Designing a nanobody against an acyl carrier protein

The target is an acyl carrier protein from Micromonosporaceae, possibly one domain of a larger chain. The site spans helices and neighboring loops, mixing small hydrophobic patches with charged side chains.

Target sequence: MTHDDDLLAIVRSAVAEVADGHPVTDDTPLIAERVVDSLSLLSLVARLEQRLPVRIGDSDVLPGNFASIRAIHRFLRDKISHAV

Starting nanobody: QVQLQESGGGLVQAGGSLRLSCAASGSISSSHVTTWYRQAPGKQREWVATMTSSGFKTYASSVEGRFTLSRDNAKNTVYLQMNSLKPEDTAVYYCNLYQGSKQYWGQGTQVTVSS

Here is the predicted structure of the unmutated complex.
Amino acid sequence: MTHDDDLLAIVRSAVAEVADGHPVTDDTPLIAERVVDSLSLLSLVARLEQRLPVRIGDSDVLPGNFASIRAIHRFLRDKISHAV
Amino acid sequence: QVQLQESGGGLVQAGGSLRLSCAASGSISSSHVTTWYRQAPGKQREWVATMTSSGFKTYASSVEGRFTLSRDNAKNTVYLQMNSLKPEDTAVYYCNLYQGSKQYWGQGTQVTVSS
């Protein structure tokens, strides 16, 4: 099972990949500051699904879930916990 | 403050094996992520595999079962063991280290798999 620190580390890495050089912290507003747009959001979802034991459906792709690294981490932690 | 150097690439026949190394120097955080990517000429960069500092590993479906990540913490080196190589594995392989909200890249190492 993925430890919480590993989950956060993978989220950080995946967001950095799609941020294309923008400096990003755990609390950076990804959507509001346009670090992630509609295309890069789809890419981010795909990367997370490839690397983690999780399925992210269309209904999961909500602004609150992807607002920041911290939000994504919380969303995925809850998703993985309920899937076990 | 981190420098990465890939090595271990080369020319190999299909079905063969290679082990790539990504040696890191400088200040390495206890919380980091090492990722291998590859890029063939004229194609987009492709994610290959990721390992966290605790040793959690995940692989692209195209390489799972054939490629294996490992690490030697004393040498700050991550290895990618590539077995059962195919011509479609031909690419420049890049190592990436993510820590402290920054990405660090190596210069890449060429892997060529002939049929």

Numbering is sequential along each chain and follows no antibody scheme. Residues belong to the nanobody unless called the target's. Every structure and outcome here comes from computation, with nothing measured at the bench.

Initially, CDR1 touches target Ala9 and Ser13, CDR2 meets target Asp6, Ile10 and Arg51, and CDR3 covers target Arg12, Ser13, Ala16 and Val24. The framework reaches target Glu17, Gln50 and Arg51.

1. Q: What do p.Phe56Trp in CDR2 and p.Tyr98Phe in CDR3 do to the starting design? A: The pair is predicted to be neutral and is not kept. Trp56 retains phenylalanine's contact with target Ile10 but loses target Asp6. Phe98 covers target Arg12, Ser13 and Ala16 as tyrosine does, suggesting that the hydroxyl is dispensable.

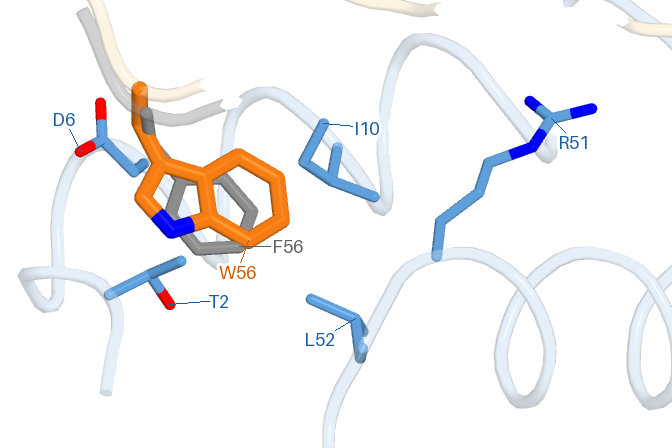
The p.Phe56Trp substitution near target Asp6 and Ile10, with the old side chain gray, the new orange and target residues blue. Dashes in these pictures mark polar contacts in a single prediction; only those that persist from model to model count as bonds in the text.

2. Q: What about p.Tyr98Leu and p.Ser101Arg, both in CDR3? A: Predicted binding is greatly reduced, and the starting design stays. No reliable bound arrangement emerges. Removing the ring from the target helix may cost packing, and arginine may disrupt serine's hydrogen bond to the target Val24 backbone.

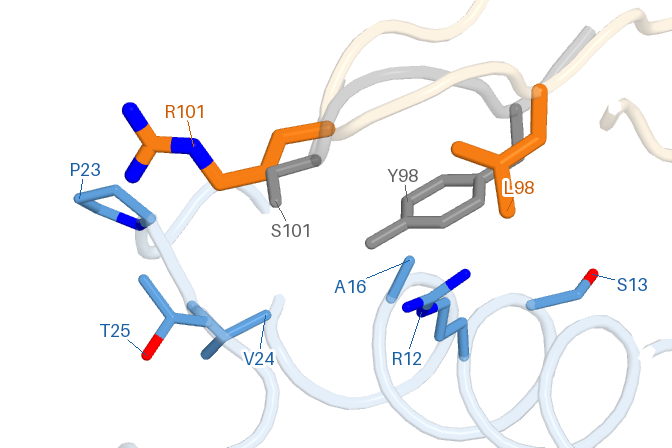
The p.Tyr98Leu and p.Ser101Arg substitutions near target Arg12, Ala16 and Val24.

3. Q: Suppose p.Ser31Glu in CDR1 accompanies p.Tyr98Phe? A: This is predicted to be beneficial and becomes the best design so far. Phe98 keeps the same helix contacts. Ser31 only grazes target Arg12, whereas Glu31 lies near target Asp5, where like charges should repel. These contacts do not explain the gain.

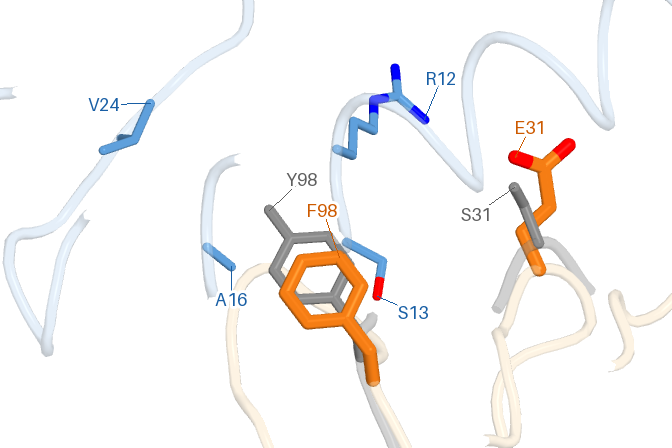
The p.Ser31Glu and p.Tyr98Phe substitutions with target Arg12, Ser13 and Ala16.

4. Q: How do p.Phe56His and p.Thr58Leu fare in CDR2? A: They are predicted to be severely damaging and are dropped. The nanobody's placement becomes uncertain. Polar histidine may cover target Ile10 less well than phenylalanine, and leucine lacks threonine's hydroxyl at a position that hydrogen-bonds to the target Arg51 backbone.

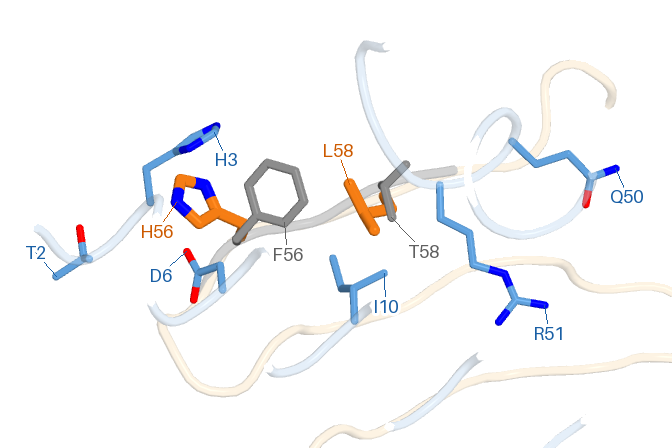
The p.Phe56His and p.Thr58Leu substitutions, overlaid on the earlier pose, near target Ile10 and Arg51.

5. Q: What follows from p.Phe56Asn with p.Phe98Gly? A: The result is computed to be highly unfavorable, and neither is kept. The complex cannot be modelled dependably. Two rings disappear, one from target Asp6 and Ile10 and one from target Arg12, Ser13 and Ala16, probably leaving too little packing surface.

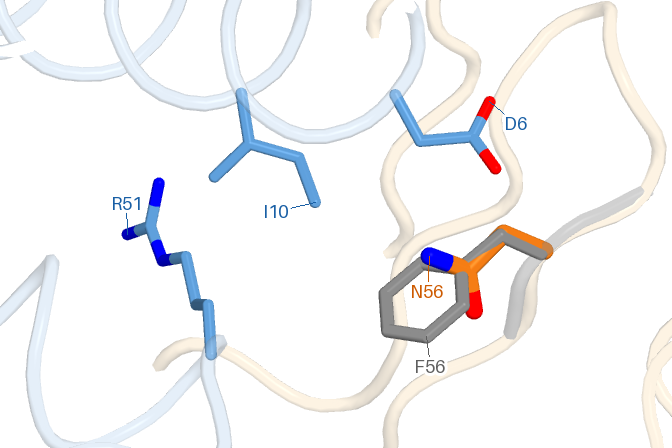
The p.Phe56Asn substitution, overlaid on the earlier pose, near target Asp6, Ile10 and Arg51.

6. Q: And p.Thr58Ser with p.Ser101Asp? A: Predicted binding is reduced, so both are discarded. Ser58 preserves the packing and backbone hydrogen bond at target Arg51, and position 101 just brushes target Val24 before and after. The lost methyl or added charge may matter, but the contacts offer no explanation.

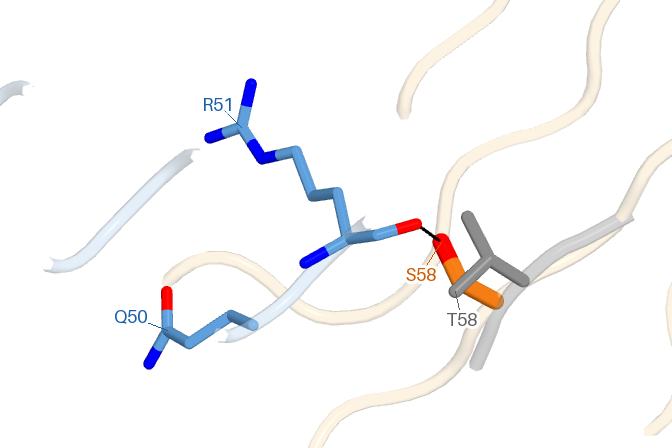
The p.Thr58Ser substitution beside target Gln50 and Arg51.

7. Q: What happens with p.Phe56Arg and p.Phe98Tyr? A: They are predicted to be strongly deleterious and are set aside. No trustworthy pose is found. Tyr98 fits the starting design, so a charge replacing the ring beside target Ile10 is a plausible cause, though it is not tested alone.

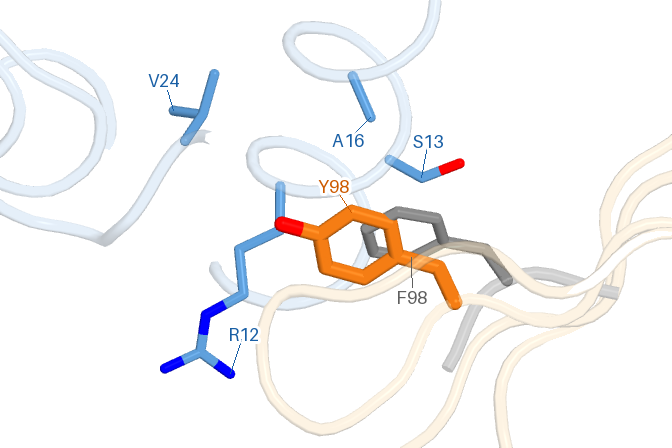
The p.Phe98Tyr substitution near target Arg12, Ser13 and Ala16.

8. Q: How does p.Thr52Ile in CDR2 combine with p.Phe98Asn? A: Predicted binding is sharply reduced, and the best design so far stands. The binding geometry is unresolved. Isoleucine cannot reproduce threonine's side-chain hydrogen bonding near target Asp6, and asparagine presumably covers less helix than phenylalanine.

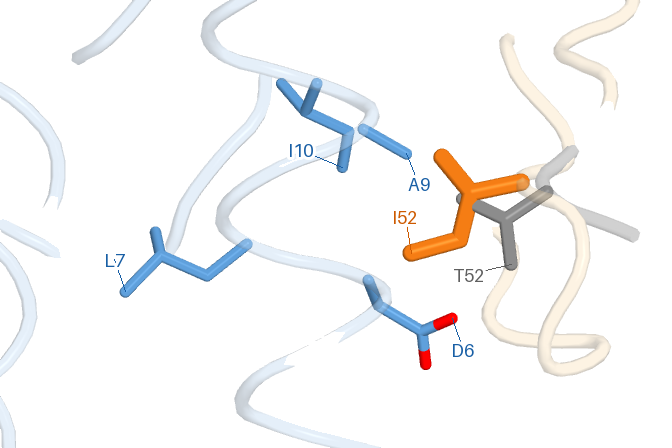
The p.Thr52Ile substitution, overlaid on the earlier pose, near target Asp6, Ala9 and Ile10.

9. Q: What of p.Phe56Trp with p.Ser101Tyr? A: This pair is predicted to be advantageous and is carried forward. Trp56 keeps target Asp6 and Ile10 and adds target Thr2 and Leu52. Where serine scarcely reaches the target, Tyr101 rests against target Arg12, Thr25 and Asp26, hydrogen-bonding to the last. Both larger side chains may help by burying more surface.

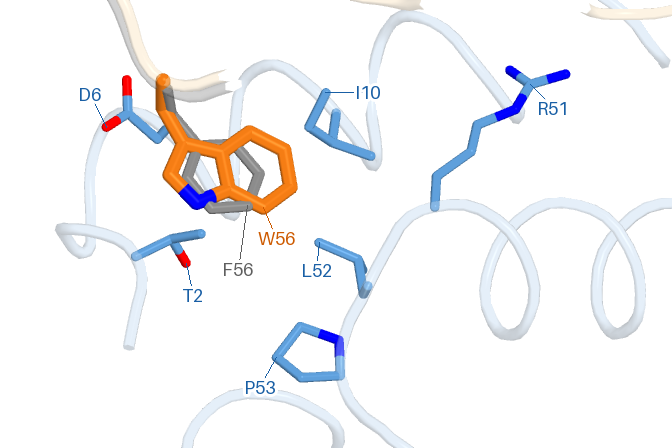
The p.Phe56Trp substitution among target Thr2, Asp6, Ile10 and Leu52.

10. Q: Where do p.Trp56Asp and p.Phe98Ile lead? A: They are computed to be very unfavorable and are not retained. The model cannot place the nanobody with confidence. Two aromatic surfaces leave the helix, and Asp56 would probably repel target Asp6.

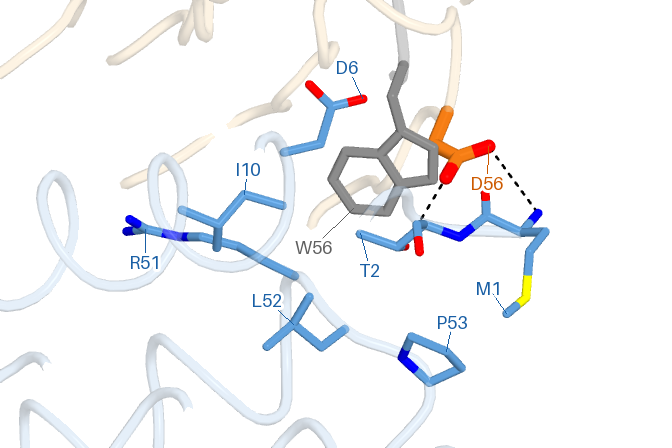
The p.Trp56Asp substitution near target Asp6, Ile10 and Leu52.

11. Q: What if p.Thr52Val joins p.Gln103Val in CDR3? A: Predicted binding is improved, and both enter the best design so far. Val52 gives up the hydrogen bond to target Asp6 but still lies against it and target Ile10. Val103 keeps target Ala16 and adds target Glu17. Compact hydrophobic groups may suit these patches. Elsewhere, Tyr37 gains hydrogen bonds to target Arg47 and Arg51, and Glu31 leaves target Asp5, although Arg45 nears the like-charged target Arg47 and Trp56 loses target Leu52.

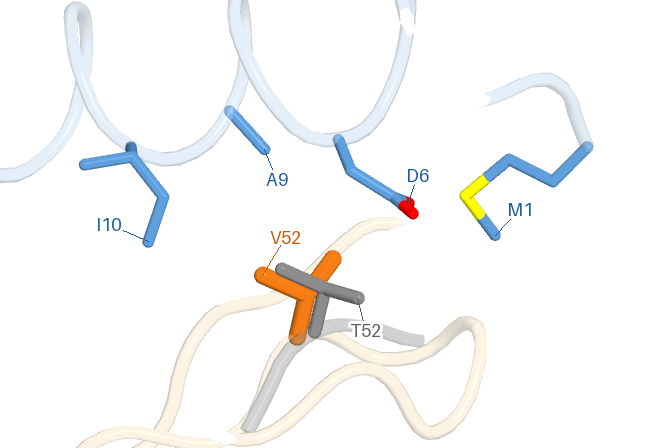
The p.Thr52Val substitution beside target Asp6, Ala9 and Ile10.

12. Q: What is the effect of p.Phe98His with p.Val103Arg? A: It is predicted to be highly damaging, and neither stays. Both positions keep their target neighbors, but polar groups may sit poorly over target Ala16. Tyr37 also loses its hydrogen bonds to target Arg47 and Arg51.

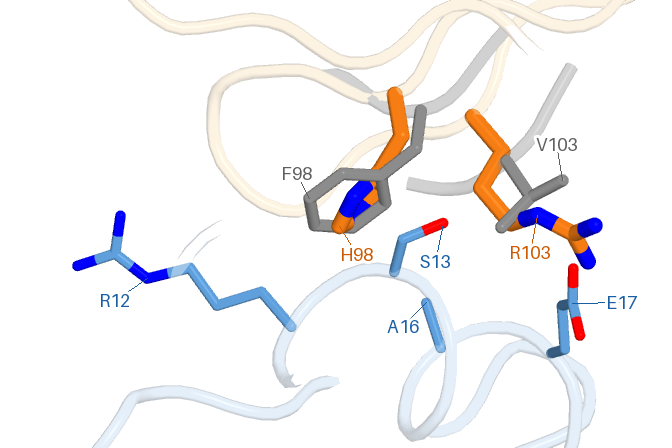
The p.Phe98His and p.Val103Arg substitutions near target Arg12, Ala16 and Glu17.

13. Q: How about p.Val33Leu in CDR1 with p.Phe98Ile? A: The pair is predicted to be markedly deleterious and is rejected. No convincing complex emerges. Leucine may crowd valine's place against target Ala9 and Ser13, while branched isoleucine may replace a flat ring poorly.

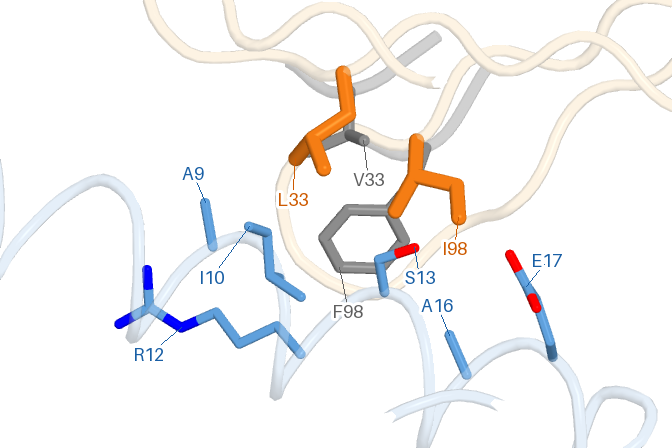
The p.Val33Leu and p.Phe98Ile substitutions near target Ala9, Ser13 and Ala16.

14. Q: What do p.Asn96Arg and p.Val103Trp bring to CDR3? A: Predicted binding is much reduced, so both are dropped. Trp103 adds packing and a backbone hydrogen bond at target Ser13. However, Arg96 loses asparagine's hydrogen bond to target Glu17 and finds no lasting partner, while Tyr37 loses target Arg47 and Val52 loses target Asp6. The added bulk may shift the interface.

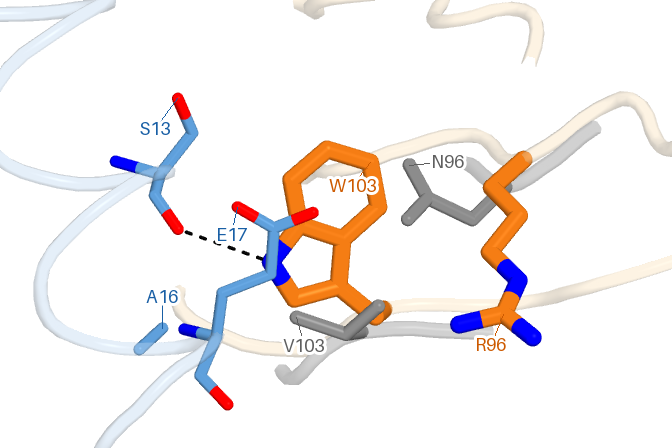
The p.Asn96Arg and p.Val103Trp substitutions with target Ser13, Ala16 and Glu17.

15. Q: And p.Phe98Leu with p.Tyr101Ala? A: They are computed to be unfavorable and are left behind. Leu98 touches the same helix residues, but Ala101 only skims target Pro23 and Val24, losing tyrosine's packing and its hydrogen bond to target Asp26. Tyr37 loses two hydrogen bonds too. A new salt bridge from Glu31 to target Arg12 apparently cannot compensate.

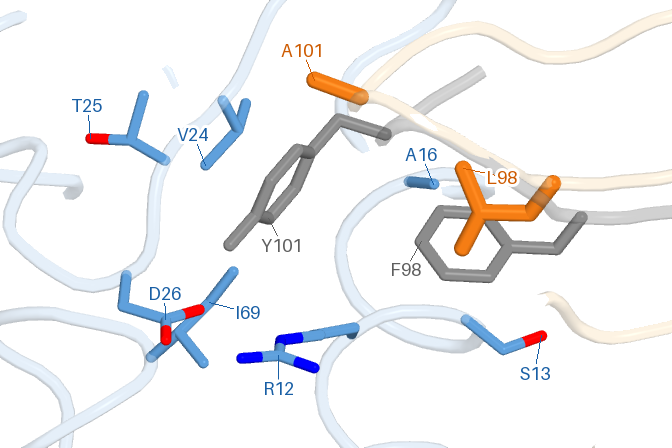
The p.Phe98Leu and p.Tyr101Ala substitutions near target Arg12, Val24 and Asp26.

16. Q: What comes of p.Val33Glu with p.Phe98Tyr? A: Predicted binding is heavily reduced, and neither is adopted. Tyr98 keeps the ring's contacts, while Glu33 retains target Ala9 but loses target Ser13. Burying a charge there may be costly, though the two effects are not separated.

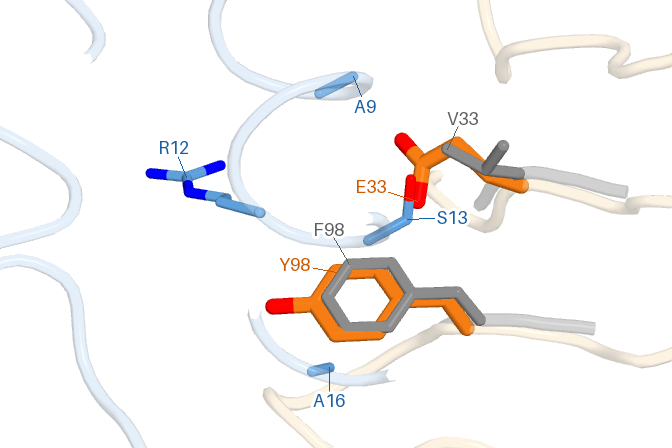
The p.Val33Glu and p.Phe98Tyr substitutions near target Ala9, Arg12 and Ser13.

The best design overall comes from trial 11 and carries p.Ser31Glu, p.Thr52Val, p.Phe56Trp, p.Tyr98Phe, p.Ser101Tyr and p.Gln103Val. Its interface is modelled confidently, and its predicted binding is far better than the starting design's.

Final nanobody: QVQLQESGGGLVQAGGSLRLSCAASGSISSEHVTTWYRQAPGKQREWVATMVSSGWKTYASSVEGRFTLSRDNAKNTVYLQMNSLKPEDTAVYYCNLFQGYKVYWGQGTQVTVSS

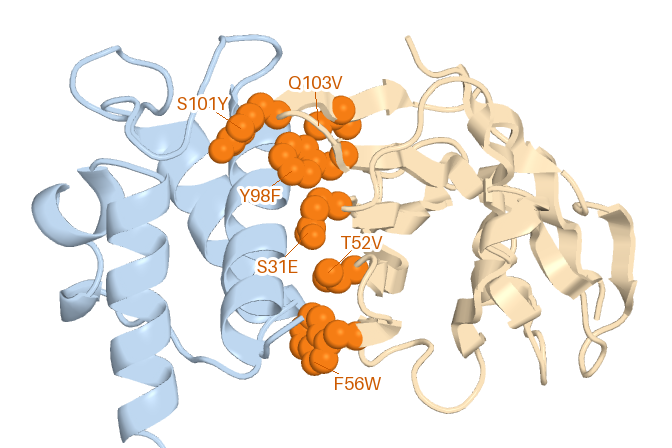
The whole final complex, with the target pale blue, the nanobody pale orange and side chains that differ from the start as orange spheres.

What does this target want? Substitutions come in pairs here, so individual preferences are inferences. The predictions favor three aromatic contacts: Trp56 over target Asp6 and Ile10, Phe98 along target Arg12, Ser13 and Ala16, and Tyr101 reaching the target loop at Asp26. Phe56 and Tyr98 also appear workable. Around the rings, they favor compact valines at 33, 52 and 103. They also retain Trp47 against target Gln50 and Arg51, with hydrogen bonds from Tyr37 and Asn96 to target Glu17, Ser54 to target Asp6, and Thr58 to the target Arg51 backbone.

The predictions disfavor designs with charged or small polar residues at 56, anything tried at 98 other than phenylalanine or tyrosine, extra bulk or charge at 33, 96 or 103, and alanine or a charge at 101.